Client: The target is an integron gene cassette protein, or possibly one domain of it: MQDVDQLPPVKQGLWFFAGVTTCHVHIVRHHTLYGTGDADDPPELARDREVECYYIRFDKPHTPVPWQDGGAALSLREAVFLAERRLGPVVCWAD
The starting binder is a nanobody, numbered sequentially along its chain: DVQLQASGGGSVQAGGSLRLSCVASQNGFFSQVSGWYRQVPGSQRERVALISIVITVYAGSVEGRFTISRDNAKNSIYLQMNNLKPEDSAVYYCRARDGKDYWGQGTQVTVSS
Where does it sit?

Consultant: On a site combining helices, strands and loops. The nanobody's CDR2 lies against the target's L33, P42, L45 and L74. CDR1 reaches the target's helical R85 and R86, while R97 in CDR3 pairs with the target's D38 and D41. All structures here are computed models, and all outcomes are predictions drawn from them, not measurements.

Client: What does I55S do to the binder?

Consultant: It comes out behind the starting design in the prediction. I55 in CDR2 packs against the target's E44 and L45, which serine only grazes. The lost nonpolar surface probably explains the setback.

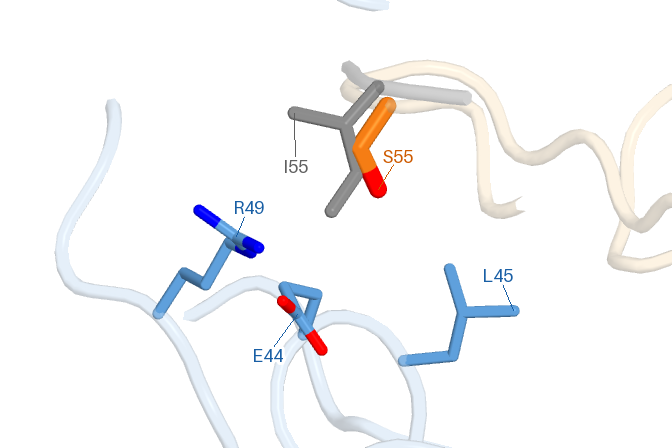
I55S, with the old side chain in gray, the new one in orange, and the target's E44, L45 and R49 in blue. Here and below, any dashes link polar atoms that lie close in one sampled model; a bond that most other predictions lack is treated as absent in the text.

Client: And G28A?

Consultant: That comes out ahead in the prediction and becomes the incumbent, the design to beat. This CDR1 position keeps its backbone hydrogen bond to target R86 and adds packing against L82 and R86. The methyl group seems to outweigh binder N27's lost hydrogen bond to target R85.

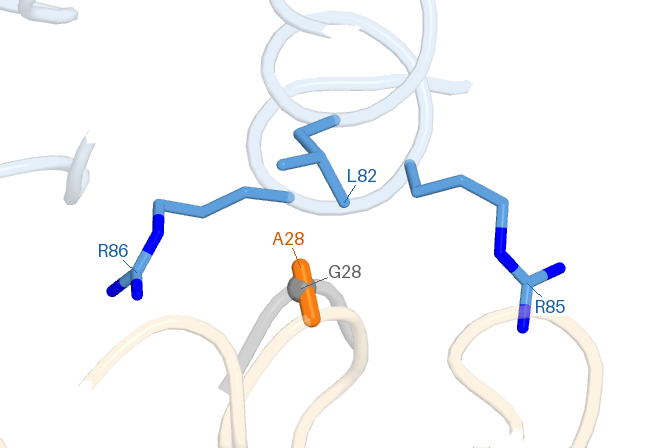
G28A beside target L82, R85 and R86.

Client: How about R97L?

Consultant: It falls far behind in the prediction, with no dependable pose. Leucine cannot form arginine's salt bridges to target D38 and D41, which suggests that this acidic loop helps anchor the binder.

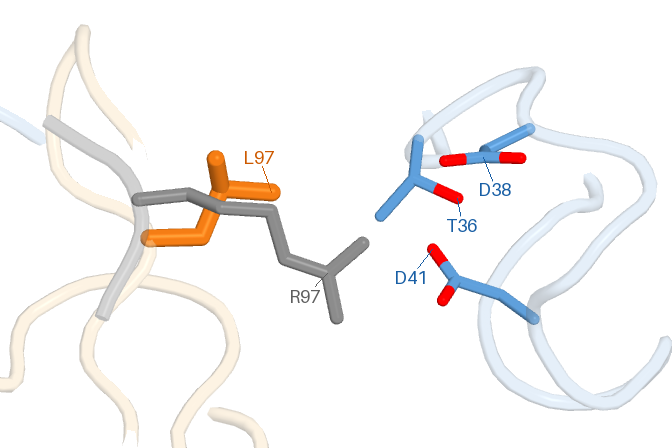
R97L with target T36, D38 and D41.

Client: What about V54Q in CDR2?

Consultant: The prediction puts it behind. Valine packs against target L33, R49 and L74. Glutamine hydrogen-bonds to R49 and touches V51 but leaves the leucines, apparently a poor exchange.

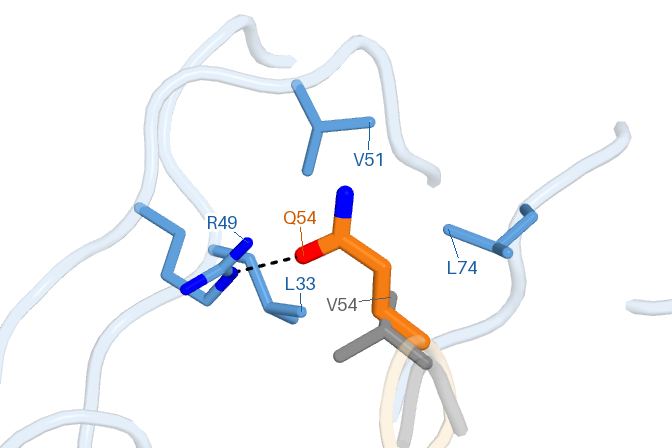
V54Q among target L33, R49, V51 and L74.

Client: And S52D?

Consultant: It comes out ahead in the prediction and joins A28 in the incumbent. Serine in CDR2 scarcely reaches target L45, whereas aspartate packs there and forms a salt bridge with R49. A longer polar side chain plausibly suits this border between hydrophobic and charged surface. Binder N27 also regains its hydrogen bond, though V54 loses some packing.

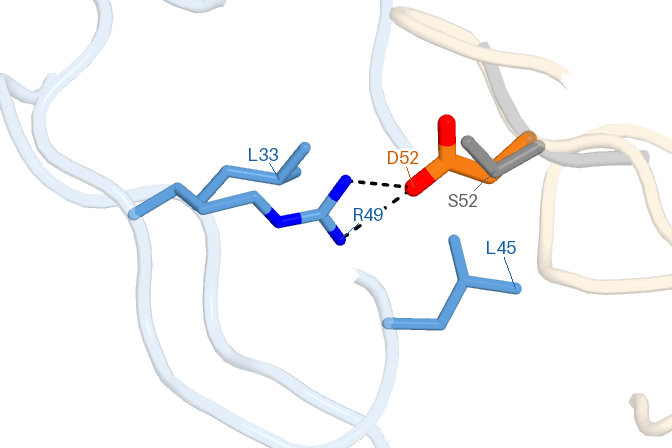
S52D near target L33, L45 and R49.

Client: What if S31P, L50V and R97K come together?

Consultant: That mutant lands far behind in the prediction. Proline gives up serine's faint contacts in CDR1, valine still packs on target P42 and L45, and lysine pairs with D38 and D41. Binder N27 and A28 lose contacts on the target's helix, but no single mutation can be blamed.

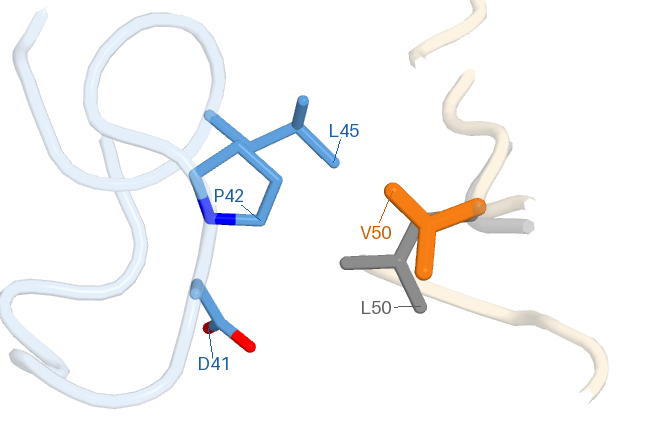
L50V with target D41, P42 and L45.

Client: How does F30N fare?

Consultant: It comes out level in the prediction, so the incumbent stays. F30 in CDR1 has no stable contact, while asparagine hydrogen-bonds to the target backbone at G70 and A72 and packs on L82. Binder N27 loses target R85 and binder A28 loses L82, so gains and losses may cancel.

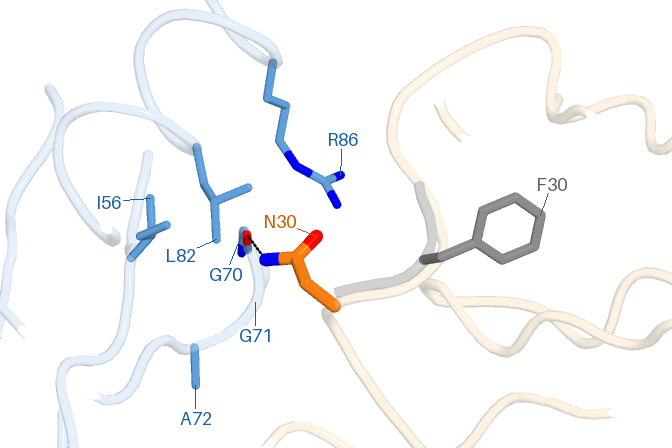
F30N near target G70, G71, A72 and L82, with the old binder laid onto the new pose.

Client: And A28G, F30N and S31P together?

Consultant: They come out ahead in the prediction and are carried forward with D52. N30 hydrogen-bonds to the backbone of target G70 and A72 and packs on G71 and L82. The restored G28 only brushes the helix, and P31 makes no lasting contact. Binder Q26 now engages target R86, and binder Q32 trades target D69 for the Y34 backbone. Since F30N alone is level, the gain may depend on how the combination arranges CDR1.

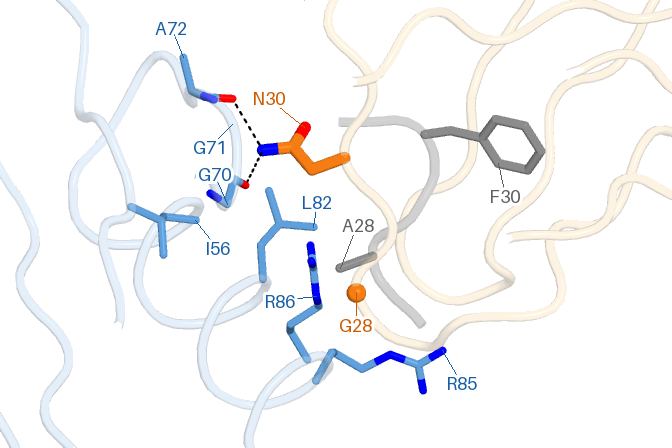
F30N and A28G with target G70, G71, A72, L82, R85 and R86.

Client: What does D52L do?

Consultant: It drops far behind in the prediction. Leucine packs on target L33 and L45 but loses the salt bridge to R49. I infer that this spot beside a charged arginine suits a polar group, even with leucines nearby.

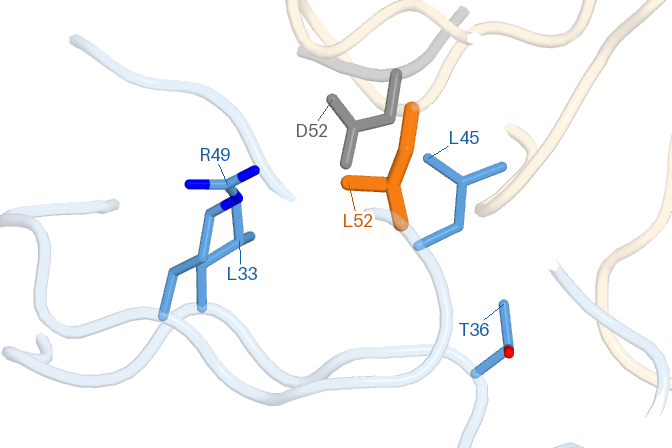
D52L with target L33, T36, L45 and R49.

Client: And G28F?

Consultant: The prediction places it behind. Unlike glycine, phenylalanine packs on target R86, but binder Q26 loses that arginine and binder N30 loses target G71. The ring may disturb the loop's fit.

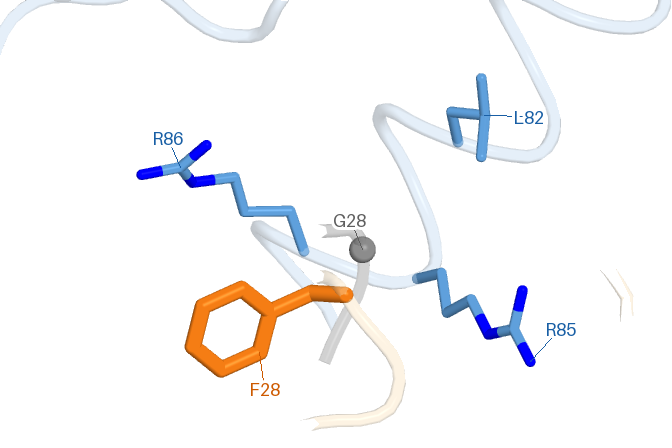
G28F beside target L82, R85 and R86.

Client: What about Q32E?

Consultant: It is about even in the prediction and is not kept. Glutamine hydrogen-bonds to the backbone of target Y34 and G35 and packs on T36, while glutamate hardly touches that loop. The contacts don't explain why this costs so little.

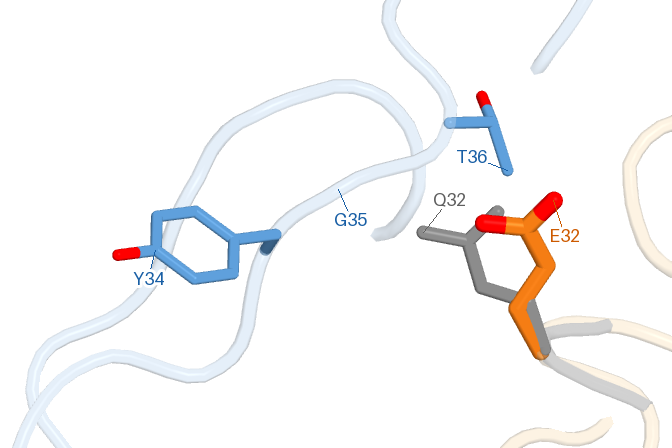
Q32E with target Y34, G35 and T36.

Client: How do V33R, V54P and R97N fare together?

Consultant: Far behind in the prediction, and without a reliable pose. Previously, binder V33 packs on target T36 and L45, V54 on target V51, and R97 pairs with target D38. Losing that charge could suffice, given R97L, but the other mutations may contribute.

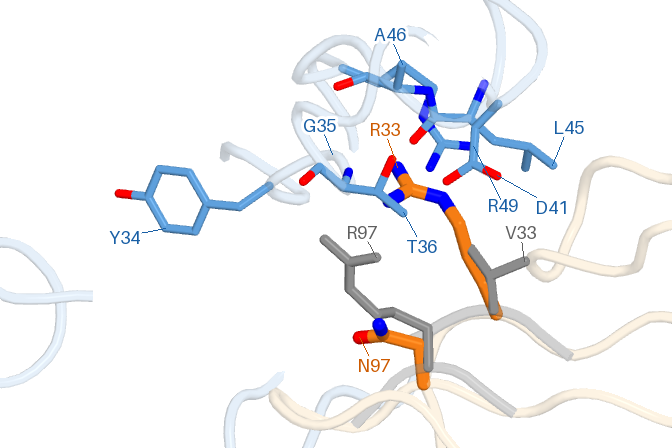
V33R and R97N near target T36, D41 and L45, with the mutant laid onto the earlier design's pose.

Client: And I53V?

Consultant: The prediction has it level, so isoleucine stays. Valine keeps the CDR2 packing on target L33 and L74 while losing A72 and A73. The leucines may be the more important partners.

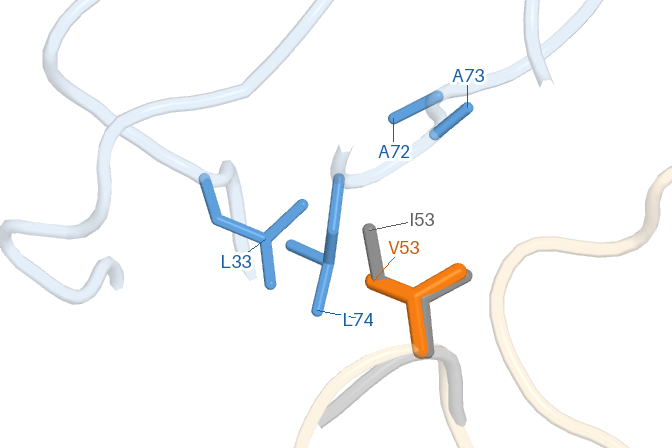
I53V with target L33, A72, A73 and L74.

Client: What about Q26K, V57K and R95L?

Consultant: Together they come out behind in the prediction. K26 replaces a hydrogen bond to target R86 with a nearby like charge. K57 gains a salt bridge to target E44 but leaves L45, and L95 in CDR3 gives up a salt bridge to target D41. The losses seem to outweigh the gain, though their shares are unknown.

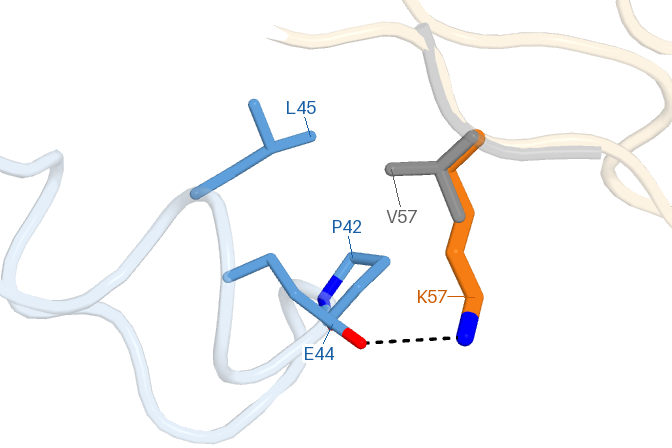
V57K with target P42, E44 and L45.

Client: How does D52N compare?

Consultant: It ties, roughly, in the prediction, and aspartate stays. Asparagine still packs on target L45 but has no salt bridge to R49. Taken with serine and leucine, this suggests that size and polarity matter more here than charge.

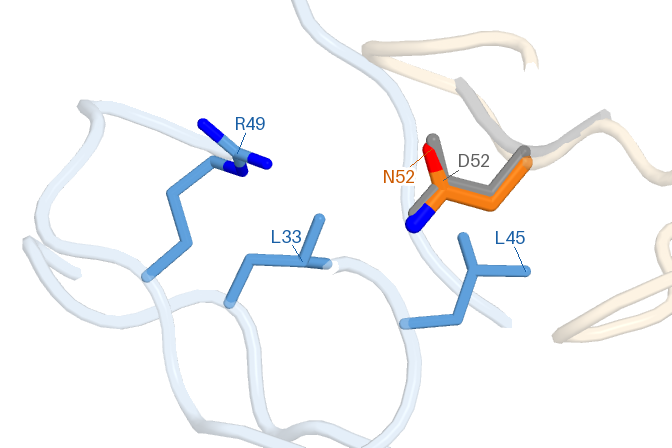
D52N near target L33, L45 and R49.

Client: And Q32A, D52Y and I53W?

Consultant: That mutant trails far behind in the prediction, with no trustworthy pose. Alanine removes the amide that meets the backbone of target Y34 and G35, while large rings replace the residues facing target L45, R49, L33 and L74. Crowding is plausible, but the cause isn't isolated.

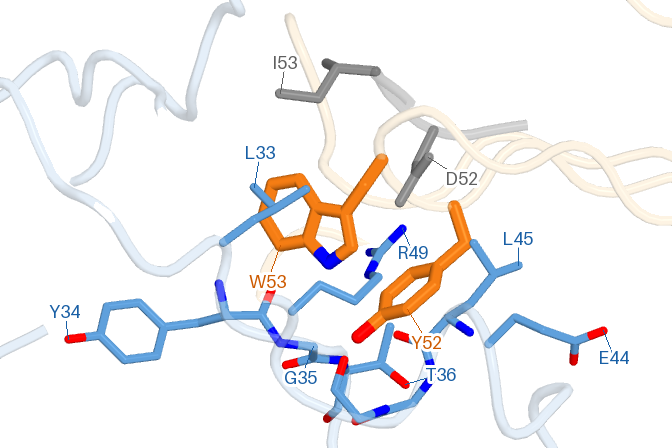
I53W and D52Y near target L33, L45 and R49, with the mutant laid onto the earlier design's pose.

Client: What happens with G28E, Q32N and V33L?

Consultant: They come out far behind in the prediction. E28 packs on target R86 and makes a backbone hydrogen bond to it, but binder Q26 loses that partner. The shorter N32 loses the target's Y34 to T36 stretch, while the new leucine keeps valine's contacts with T36 and L45. CDR1 may fit less well as a whole.

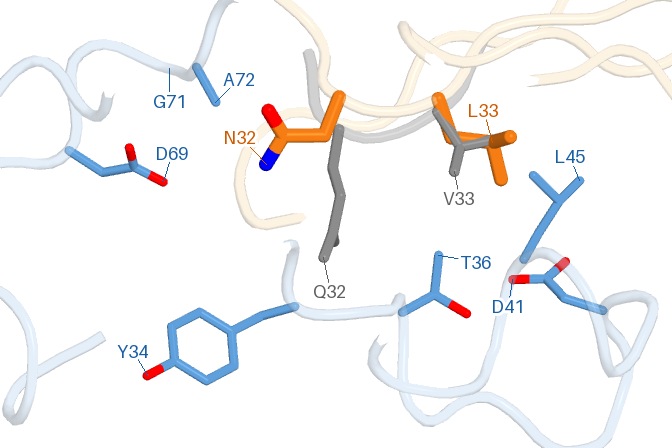
V33L and Q32N with target Y34, T36, L45 and D69.

Client: And G28W, I55R and V57F?

Consultant: The prediction leaves them far behind. W28 packs on target R85 and R86, R55 adds target R49 to isoleucine's contacts, and F57 keeps target P42 but loses L45. As with G28F, binder Q26 loses R86 and N30 loses G71. Bulk may be the trouble, though I can't assign it to one position.

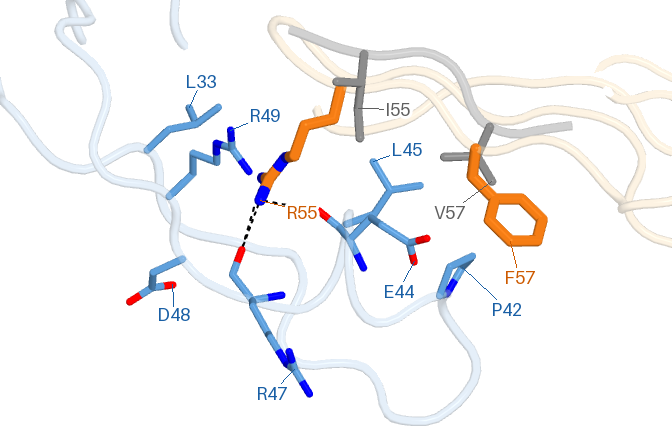
I55R and V57F with target P42, E44, L45 and R49.

Client: What does N30F do?

Consultant: It comes out far behind in the prediction. Phenylalanine packs on target A72 and L82, but the hydrogen bonds to the G70 and A72 backbone disappear, as does binder Q26's contact with R86. With G28 and P31 present, asparagine appears central to seating CDR1.

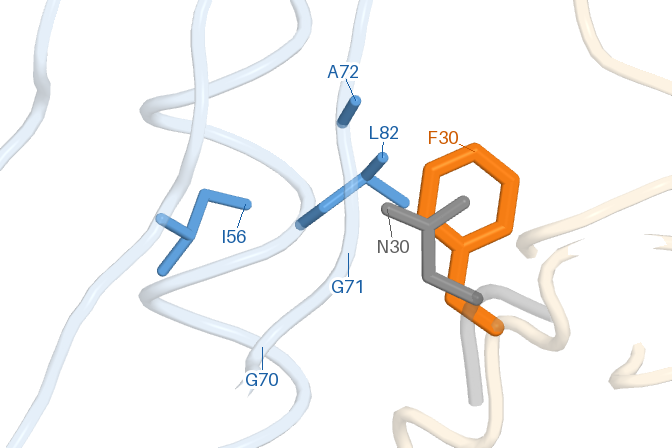
N30F with target G70, G71, A72 and L82.

Client: Which design is best overall?

Consultant: The incumbent with F30N, S31P and S52D. It comes out far ahead of the start in the prediction, and its modelled interface is confident.
Its sequence is: DVQLQASGGGSVQAGGSLRLSCVASQNGFNPQVSGWYRQVPGSQRERVALIDIVITVYAGSVEGRFTISRDNAKNSIYLQMNNLKPEDSAVYYCRARDGKDYWGQGTQVTVSS

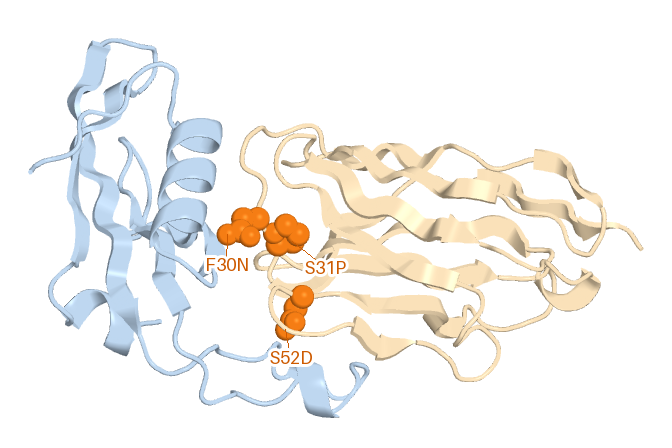
The final complex, target in pale blue and binder in pale orange, with side chains that differ from the start as orange spheres.

Client: So what does this target want from a binder?

Consultant: The predictions favor a hydrophobic CDR2 surface with polar anchors around it. Binder L50, I55 and V57 cover target L45 and its neighbors P42 and E44, and isoleucine or valine at 53 meets target L33 and L74. Position 52 does best with aspartate or asparagine, beside target L45 and R49.

In CDR1, they favor asparagine at 30 against the target's G70 to A72 backbone, in the company of G28 and P31, with Q26 reaching target R86. In CDR3, they favor keeping R97 at the target's acidic loop, where R95 also pairs.

They argue against leucine at binder positions 52 or 97, serine at 55, glutamine at 54 and a bulky ring at 28. A new contact is predicted to offer little when it costs the loop its existing ones.